The starting design is an antibody Fv set against an HxlR-type helix-turn-helix protein. Its heavy chain sits over a helix-loop-helix stretch, while its light chain faces charged strands and a neighbouring helix.

Target: MPPGTLAQRLVELERRYAVSILYASYEGCTRFNEFQQALGEIPPGTLVQRLVELERAGVLRREVRDARPPLVEYVLTGDGLRLRSVVDALAVWARA

Starting design: VH: QVQLQESGAEVMKPGASVKISCKATGYSTKFPKLEWVKQRPGHGLEWIGEISLFDGFTYYNEKFKGKATFTADTSSNTAYMQLSSLTSEDSAVYYCARWYSSSIYWGQGTTLTVSS VL: DIELTQSPATLSVTPGDSVSLSCRASQSVDERLHWYQQKSHESPRLLIKYADMLESGIPSRFSGSGSGTDFTLSINSVETEDFGMYFCQQKYSFPRTFGGGTKLEIK

Here is the predicted structure of the unmutated complex.
Amino acid sequence: MPPGTLAQRLVELERRYAVSILYASYEGCTRFNEFQQALGEIPPGTLVQRLVELERAGVLRREVRDARPPLVEYVLTGDGLRLRSVVDALAVWARA
Amino acid sequence: QVQLQESGAEVMKPGASVKISCKATGYSTKFPKLEWVKQRPGHGLEWIGEISLFDGFTYYNEKFKGKATFTADTSSNTAYMQLSSLTSEDSAVYYCARWYSSSIYWGQGTTLTVSS
Amino acid sequence: DIELTQSPATLSVTPGDSVSLSCRASQSVDERLHWYQQKSHESPRLLIKYADMLESGIPSRFSGSGSGTDFTLSINSVETEDFGMYFCQQKYSFPRTFGGGTKLEIK
């Protein structure tokens, strides 16, 4: 395993749907229902688990806004933004 | 290429209501969010709020609650903003905007003139 | 609401000069600060996203720096096409807010 935080990030990015969730985040999804709509077939419990894992990896951050009803968003961190080029390369490969 | 096309300029009387549309056209037009921005001469840019085109969820800037109402028709990829109880303070250019592939796309703007 | 204060309000320069525009936030917005250019009768144009990421298609003479509360847009060797209004915007918290703008004009 790679050392420290790198090891955790690699494991979380290797999970099914993780890269797809990042792609949806780069496209503007922040709310759970937006991710659900963007990914379509992901089970809701799996989506919850993946979002927690991506937050643990320091790629997303869960933010609760003071609203009525409360607004929960999953937003990109600085580290998450740095992964854009990797996700873009995968998208190019996948379309080939 | 995705484009945002807003409805045409409007001249309205005080107290009336107006509905501005923003239609996404072009390749791959489904997107999660659309934002609305107001620009008055001398007052800069003001974020009005956003609507999710996936499920219709709205978030309004508190300053515009009761003034602006967002709706969307996902089958036509069209978002709407209704402005009610118009006053001269509502005279402005109104933009819709969206993020796509880490960039932002703006509509051409809708000029609203409220004259007494 | 997070206030964004841009300075100076107006900057008069000669083409070829290098300039810096300031945007100061009333509280931290991390890196979620974007810079726009707007010319007369046009929609805003994104220049810099997330404080320091140059938007595709924007000339490399533009750059951004800063985090937290103090942000700078730099234009190295201003060209005649660069005159217009410049706005910062934070997307850290709701409501999203814009700065009051800096007008870049020919001396």
């Amino acid at each position: 395993m790679p050392p420290g935080t790198l090891a955790q990030r690699l494991v979380e990015l290797e999970r099914r749907y993780a890269v797809s969730i990042l792609y949806a985040s780069y496209e503007g999804c922040t709310r759970f229902n937006e991710f659900q709509q963007a990914l379509g077939e992901i089970p809701p419990g799996t989506l919850v688990q993946r979002l927690v894992e991506l937050e643990r990896a320091g790629v997303l951050r869960r933010e609760v806004r003071d609203a009525r009803p409360p607004l929960v968003e999953y937003v990109l961190t600085g580290d998450g933004l740095r992964l854009r080029s990797v996700v873009d390369a995968l998208a190019v490969w996948a379309r080939a | 290429q995705v484009q945002l096309q807003e409805s045409g300029a409007e001249v309205m009387k005080p107290g009336a209501s107006v509905k501005i549309s923003c239609k996404a056209t072009g390749y791959s037009t489904k997107f999660p969010k659309l934002e609305w921005v107001k620009q008055r001469p001398g007052h800069g840019l003001e974020w009005i709020g956003e609507i999710s085109l996936f499920d219709g969820f709205t978030y309004y800037n508190e300053k515009f609650k009761g003034k602006a109402t967002f709706t969307a028709d996902t089958s036509s990829n069209t978002a709407y903003m209704q402005l009610s109880s118009l006053t001269s303070e509502d005279s402005a250019v109104y933009y819709c905007a969206r993020w796509y592939s880490s960039s932002i796309y703006w509509g051409q703007g809708t000029t609203l003139t409220v004259s007494s | 609401d997070i206030e964004l204060t841009q300075s100076p309000a107006t900057l008069s320069v000669t083409p070829g000069d290098s300039v810096s525009l300031s945007c100061r936030a009333s509280q931290s917005v991390d890196e979620r600060l974007h810079w726009y250019q707007q010319k007369s009768h046009e929609s805003p144009r994104l220049l810099i996203k997330y404080a320091d990421m140059l938007e595709s298609g924007i000339p490399s003479r533009f750059s951004g720096s800063g985090s937290g509360t103090d942000f700078t847009l730099s234009i190295n060797s201003v060209e005649t096409e660069d005159f217009g209004m410049y706005f910062c915007q934070q997307k850290y918290s709701f409501p999203r807010t814009f700065g009051g703008g800096t007008k870049l004009e020919i001396k």

Every structure and outcome here is computed, not measured. Binder residues carry H: or L:, target residues have no prefix, and numbering is sequential along each chain. The parent is the best design so far.

## Design 1: CDR-H1 and H2

With H:K33R and H:D55S, predicted affinity falls sharply. H:Lys33 had paired with Glu34 and hydrogen-bonded to Gly28 and Thr30, while H:Asp55 paired with Arg31. Disturbing both salt bridges may be too much, but the variant has no reliable pose to inspect.

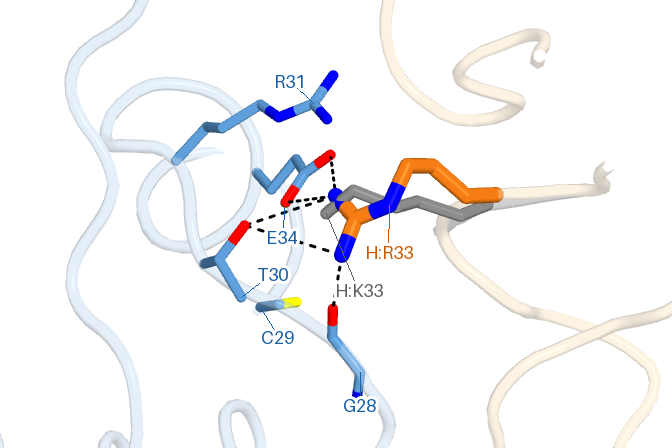
H:K33R near Gly28, Thr30 and Glu34, with the old side chain gray, the new one orange and target residues blue. In every panel, a dashed line is a polar contact in that particular model; the discussion ignores those that don't recur across predictions.

## Design 2: CDR-H2 and L3

H:Y59T with L:Y92I is probably neutral for predicted binding. Threonine gives up the tyrosine's packing against Ala67 and only grazes Leu71. L:Ile92 keeps the hydrogen bond to Arg65, which uses the binder's backbone and so needs no particular side chain.

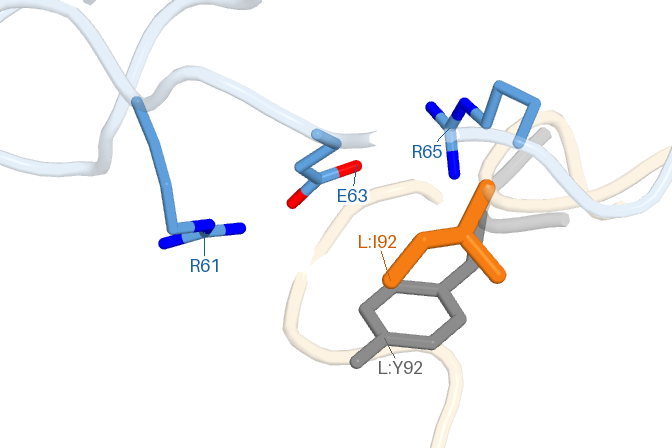
L:Y92I beside Arg61, Glu63 and Arg65.

## Design 3: position 32 in both chains

Against the parent, H:P32A with L:R32S wins on predicted affinity and is carried forward. L:Arg32 had paired with Glu63 but sat close to Arg61 and Arg65, so serine plausibly relieves repulsion. Alanine drops the proline's packing on Glu27 to Cys29. The pose shifts, bringing H:Phe31 onto Cys29 and Glu34. Neither mutation can be credited alone.

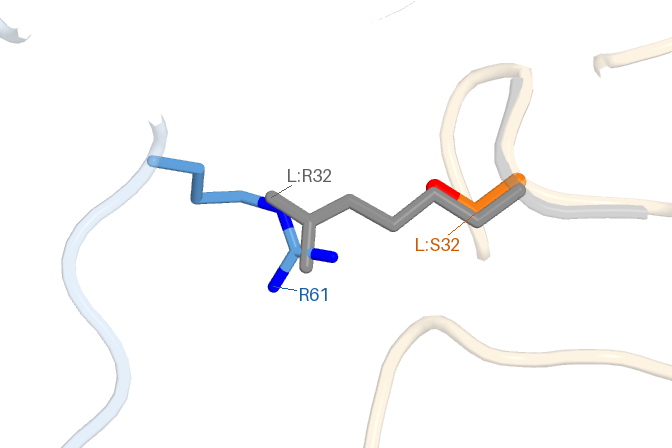
L:R32S near Arg61, with the old binder laid onto the new pose.

## Design 4: CDR-H1 and L3

Introduced together, H:F31Y and L:F94L are neutral for modelled binding, so the parent stays. Tyrosine keeps the ring's contacts with Cys29, Glu34, Gln37 and Ala38, adding a hydrogen bond to the Ala38 backbone. Leucine lies against Glu63 and Arg65 as phenylalanine did.

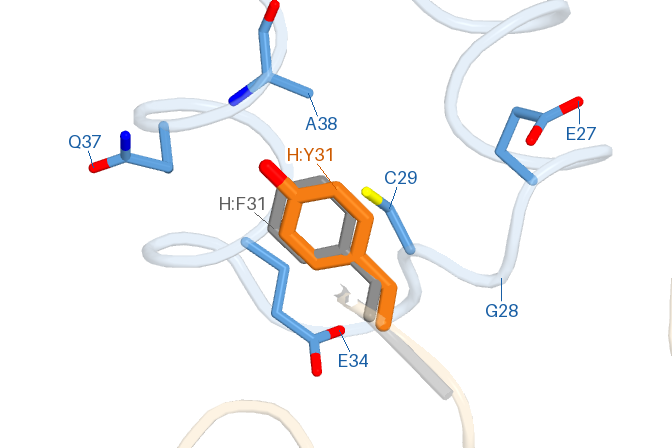
H:F31Y against Cys29, Glu34, Gln37 and Ala38.

## Design 5: CDR-H3 and L3

For H:S101Q with L:F94E, predicted affinity rises, and this becomes the parent. Glutamine retains serine's bonds to Tyr26 and Arg84 and also reaches Glu27. Replacing a nonpolar ring, L:Glu94 forms a salt bridge with Arg65 and bonds to the Asp66 backbone. Both seem better matched to these charged surroundings.

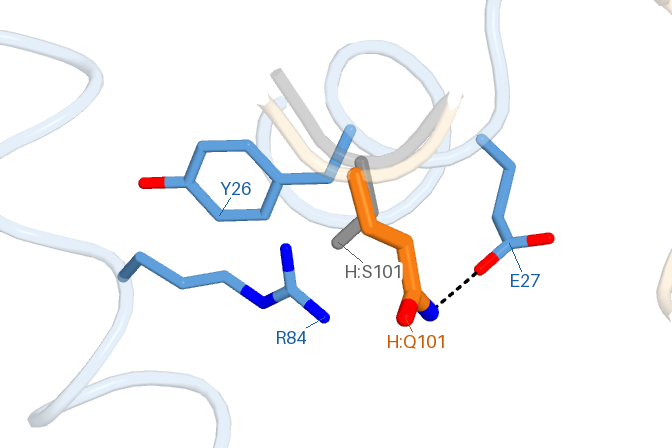
H:S101Q among Tyr26, Glu27 and Arg84.

## Design 6: CDR-H2 and H3

H:F54S with H:S102L is predicted to make a worse binder. H:Phe54 covered Glu34 and Gln37 on the helix, whereas serine offers just a hydrogen bond to Glu34. Leucine extends position 102's contact from Leu81 to Arg84, but the lost aromatic surface may matter more.

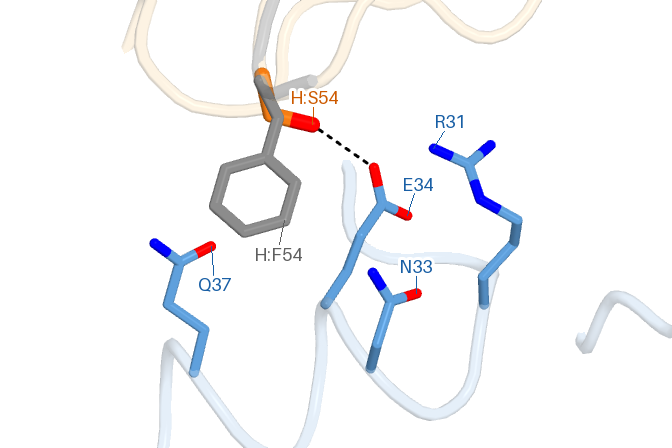
H:F54S beside Glu34 and Gln37.

## Design 7: CDR-L1

Against the parent, L:E31L with L:S32G loses heavily on predicted affinity. Leucine rests on Gly78 but cannot make glutamate's hydrogen bond to its backbone. Glycine loses a faint contact with Arg61 and may loosen the loop. Further away, H:Tyr59 loses its bond to Glu73.

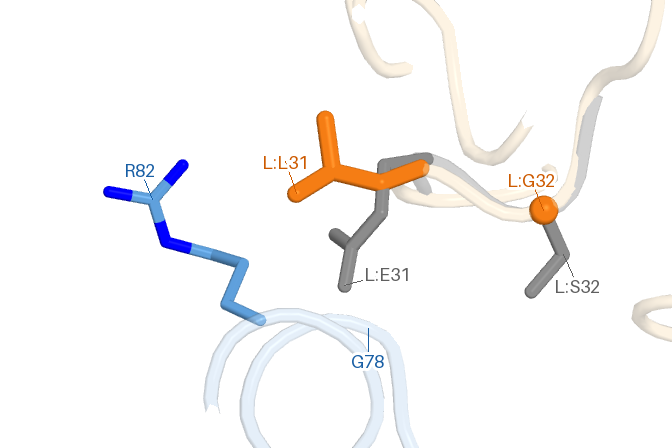
L:E31L and L:S32G near Gly78 and Arg82, with the old binder laid onto the new pose.

## Design 8: CDR-H1

Together, H:F31L and H:K33Q are a major setback for predicted binding. No dependable pose emerges, so the explanation is tentative: leucine is smaller than the ring that spanned Gly28 to Ala38, and glutamine lacks the charge that paired lysine with Glu34.

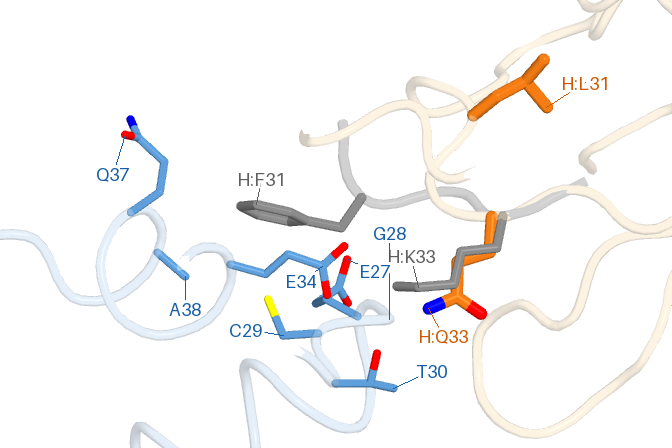
H:F31L and H:K33Q near Gly28, Glu34 and Ala38, with the variant laid onto the parent's pose.

## Design 9: CDR-L2 and L3

With L:D52S, L:Y92D and L:S93D, predicted affinity drops steeply. L:Ser52 gives up the salt bridge to Arg82. L:Asp92 trades packing and a backbone bond to Arg61 for a salt bridge. L:Asp93 makes no lasting contact, and its charge may be unwelcome where serine brushed Glu63.

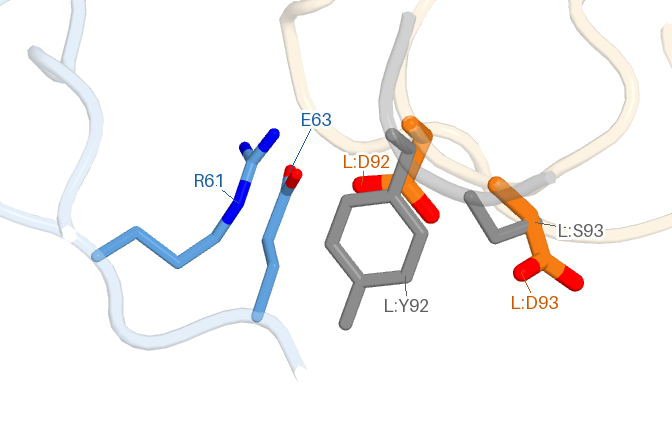
L:Y92D and L:S93D near Arg61 and Glu63.

## Design 10: CDR-H3 and L1

H:Y100Q, L:E31D and L:S32Q give a predicted better binder, which becomes the parent. L:Gln32 reaches further than serine, lying against Arg61 and bonding to the Leu76 backbone, while L:Asp31 preserves the Gly78 bond. These contacts may outweigh what is lost: H:Tyr100's packing on Glu27 and H:Gln101's hold on Arg84.

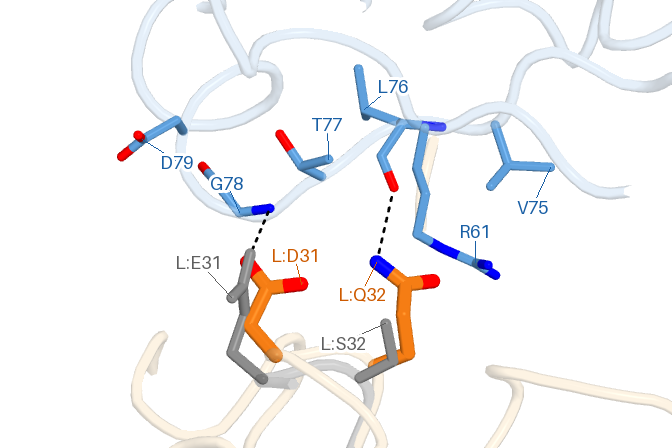
L:E31D and L:S32Q beside Arg61, Leu76 and Gly78.

## Design 11: CDR-H2, L2 and L3

Against the parent, H:Y59F, L:D52E and L:E94F lose on predicted affinity. Without its hydroxyl, H:Phe59 cannot bond to Glu73, and it also leaves Leu71. L:Phe94 packs against Arg65 but forfeits the salt bridge. L:Glu52 still pairs with Arg82, so the other two are likelier causes.

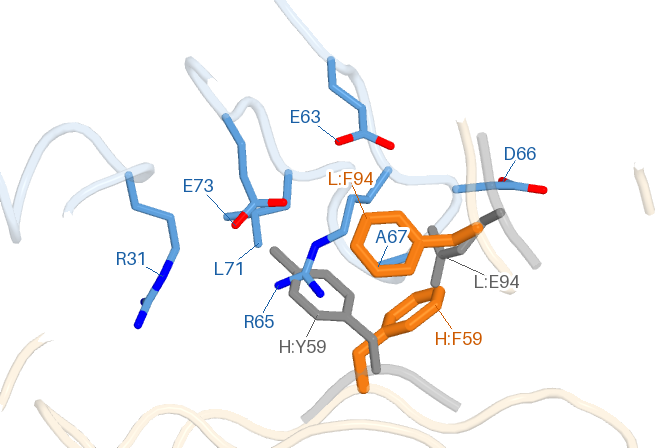
H:Y59F and L:E94F around Arg65, Leu71 and Glu73.

## Design 12: CDR-H2 and L3

Introduced into the parent, H:D55Y and L:R96K set predicted binding far back. L:Lys96 keeps arginine's pairing with Glu63. H:Tyr55, however, abandons Arg31 and Asn33 for Glu34 and Gln37, and its neighbours H:Ser52 and H:Phe54 lose Glu34. A bulky ring seems a poor replacement for this small acid.

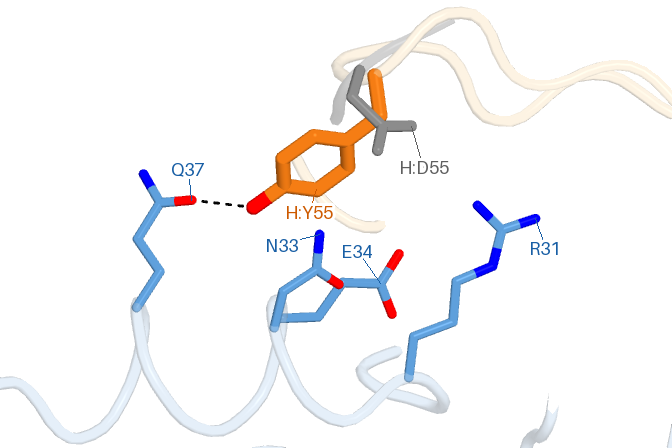
H:D55Y among Arg31, Asn33, Glu34 and Gln37.

## Design 13: CDR-H3 and L3

For H:S102D with L:Y92Q, predicted affinity stays level. Aspartate swaps contact with Leu81 for a salt bridge to Arg84. Glutamine keeps tyrosine's contacts with Arg61 and adds a side-chain hydrogen bond. Losses elsewhere, including H:Gln101's bond to Glu27, may offset these gains.

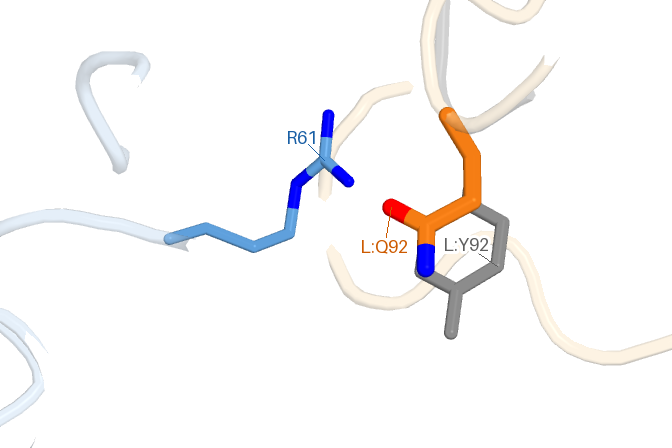
L:Y92Q beside Arg61.

## Design 14: CDR-H2 and L2

H:S52I, L:Y50L and L:D52V probably leave modelled binding unchanged. Leucine covers Thr77, Gly78 and Leu81 as tyrosine did. Isoleucine loses serine's bonds to Arg31 and Glu34, and valine loses the Arg82 salt bridge. The contacts do not explain why this costs so little.

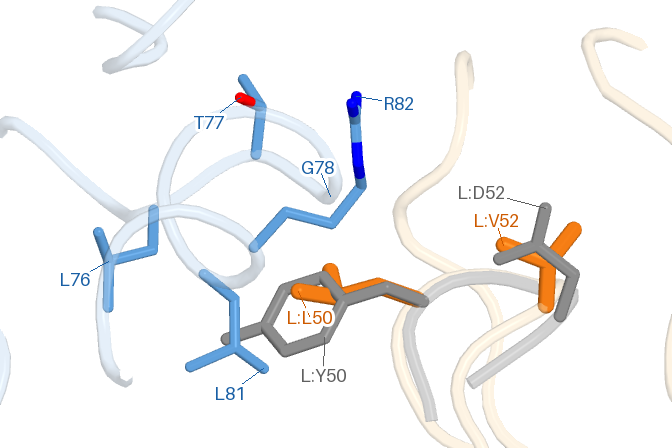
L:Y50L and L:D52V near Thr77, Gly78, Leu81 and Arg82.

## Design 15: CDR-H2 and L2

Against the parent, H:F57P with L:Y50R loses badly on predicted affinity. Proline still touches Arg31 and Leu71 but misses Ala67, and it may distort the loop. Arginine bonds to the Leu76 backbone, yet leaves Gly78 and brings charge against nonpolar Leu81.

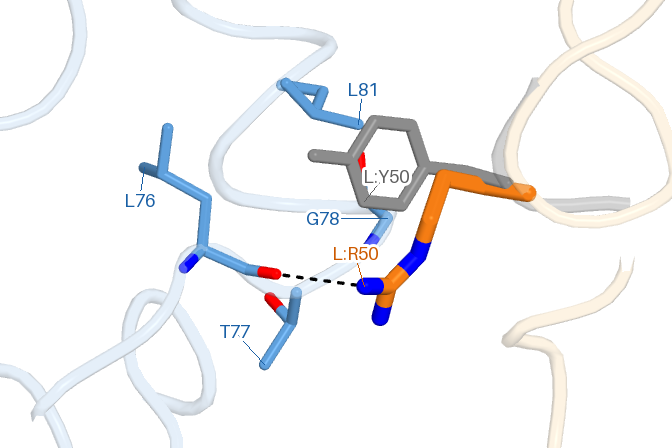
L:Y50R beside Leu76, Thr77, Gly78 and Leu81.

## Design 16: CDR-H2, L1 and L2

Together, H:F57S, L:Q32I and L:Y50V are a large setback for predicted binding. H:Ser57 merely skims Arg31, leaving Ala67 and Leu71. L:Ile32 keeps Arg61 but cannot bond to Leu76, and L:Val50 falls short of Thr77. As in design 15, losing the H:Phe57 ring is a plausible contributor.

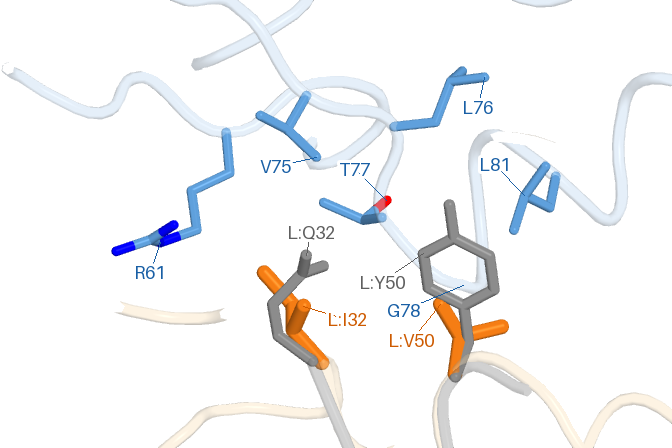
L:Y50V and L:Q32I near Arg61, Leu76, Thr77 and Leu81.

## Design 17: CDR-H1

With H:Y27F and H:K33R, predicted affinity holds steady. Position 27 loses only a glancing contact with Glu27. H:Arg33 leaves Gly28 and Glu34 for Thr30 and a salt bridge with Glu73, though it nears Arg31 and Arg65. Its tolerance here suggests that design 1 suffered from H:D55S or from its different parent.

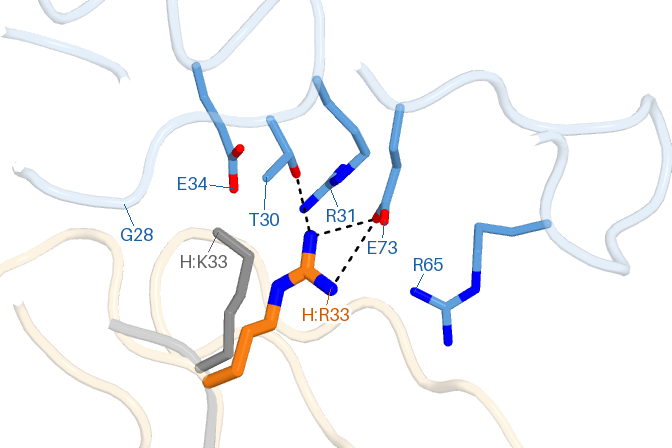
H:K33R among Thr30, Arg31, Glu34, Arg65 and Glu73.

## What this target wants

The best design overall is design 10, predicted to bind far better than the start, with a confidently modelled interface. It carries H:P32A, H:Y100Q, H:S101Q, L:E31D, L:R32Q (by way of serine) and L:F94E.

Final design: VH: QVQLQESGAEVMKPGASVKISCKATGYSTKFAKLEWVKQRPGHGLEWIGEISLFDGFTYYNEKFKGKATFTADTSSNTAYMQLSSLTSEDSAVYYCARWQQSSIYWGQGTTLTVSS VL: DIELTQSPATLSVTPGDSVSLSCRASQSVDDQLHWYQQKSHESPRLLIKYADMLESGIPSRFSGSGSGTDFTLSINSVETEDFGMYFCQQKYSEPRTFGGGTKLEIK

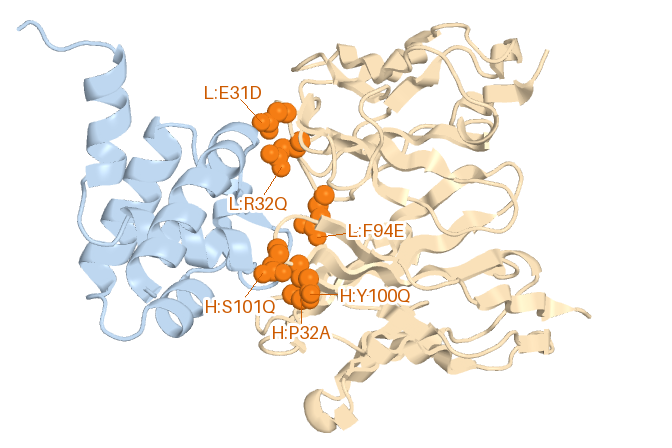
The final complex, with the target pale blue, the binder pale orange and side chains that differ from the start as orange spheres.

Because mutations came in groups, the preferences at single positions are inferences. On the heavy chain, the predictions favor aromatic rings at H:31 and H:54 over the Glu34 helix, and at H:57 against Arg31, Ala67 and Leu71. They also favor a positive charge at H:33, aspartate at H:55 for Arg31, and glutamine at H:101 for Glu27. In the final pose, H:59 appears to need tyrosine's hydroxyl for Glu73.

On the light chain, they favor an acid at L:31 for the Gly78 backbone, glutamine at L:32 for Arg61 and Leu76, and glutamate at L:94 for Arg65. Tyrosine or leucine suits L:50, over Leu81.

The predictions argue against shrinking the aromatic contacts at H:31, H:54 and H:57, removing the charge at H:33 or H:55, placing arginine at L:32 or L:50, and putting acids at both L:92 and L:93. An extra hydrogen bond or salt bridge does not by itself promise better predicted binding, so check what the old side chain was doing first.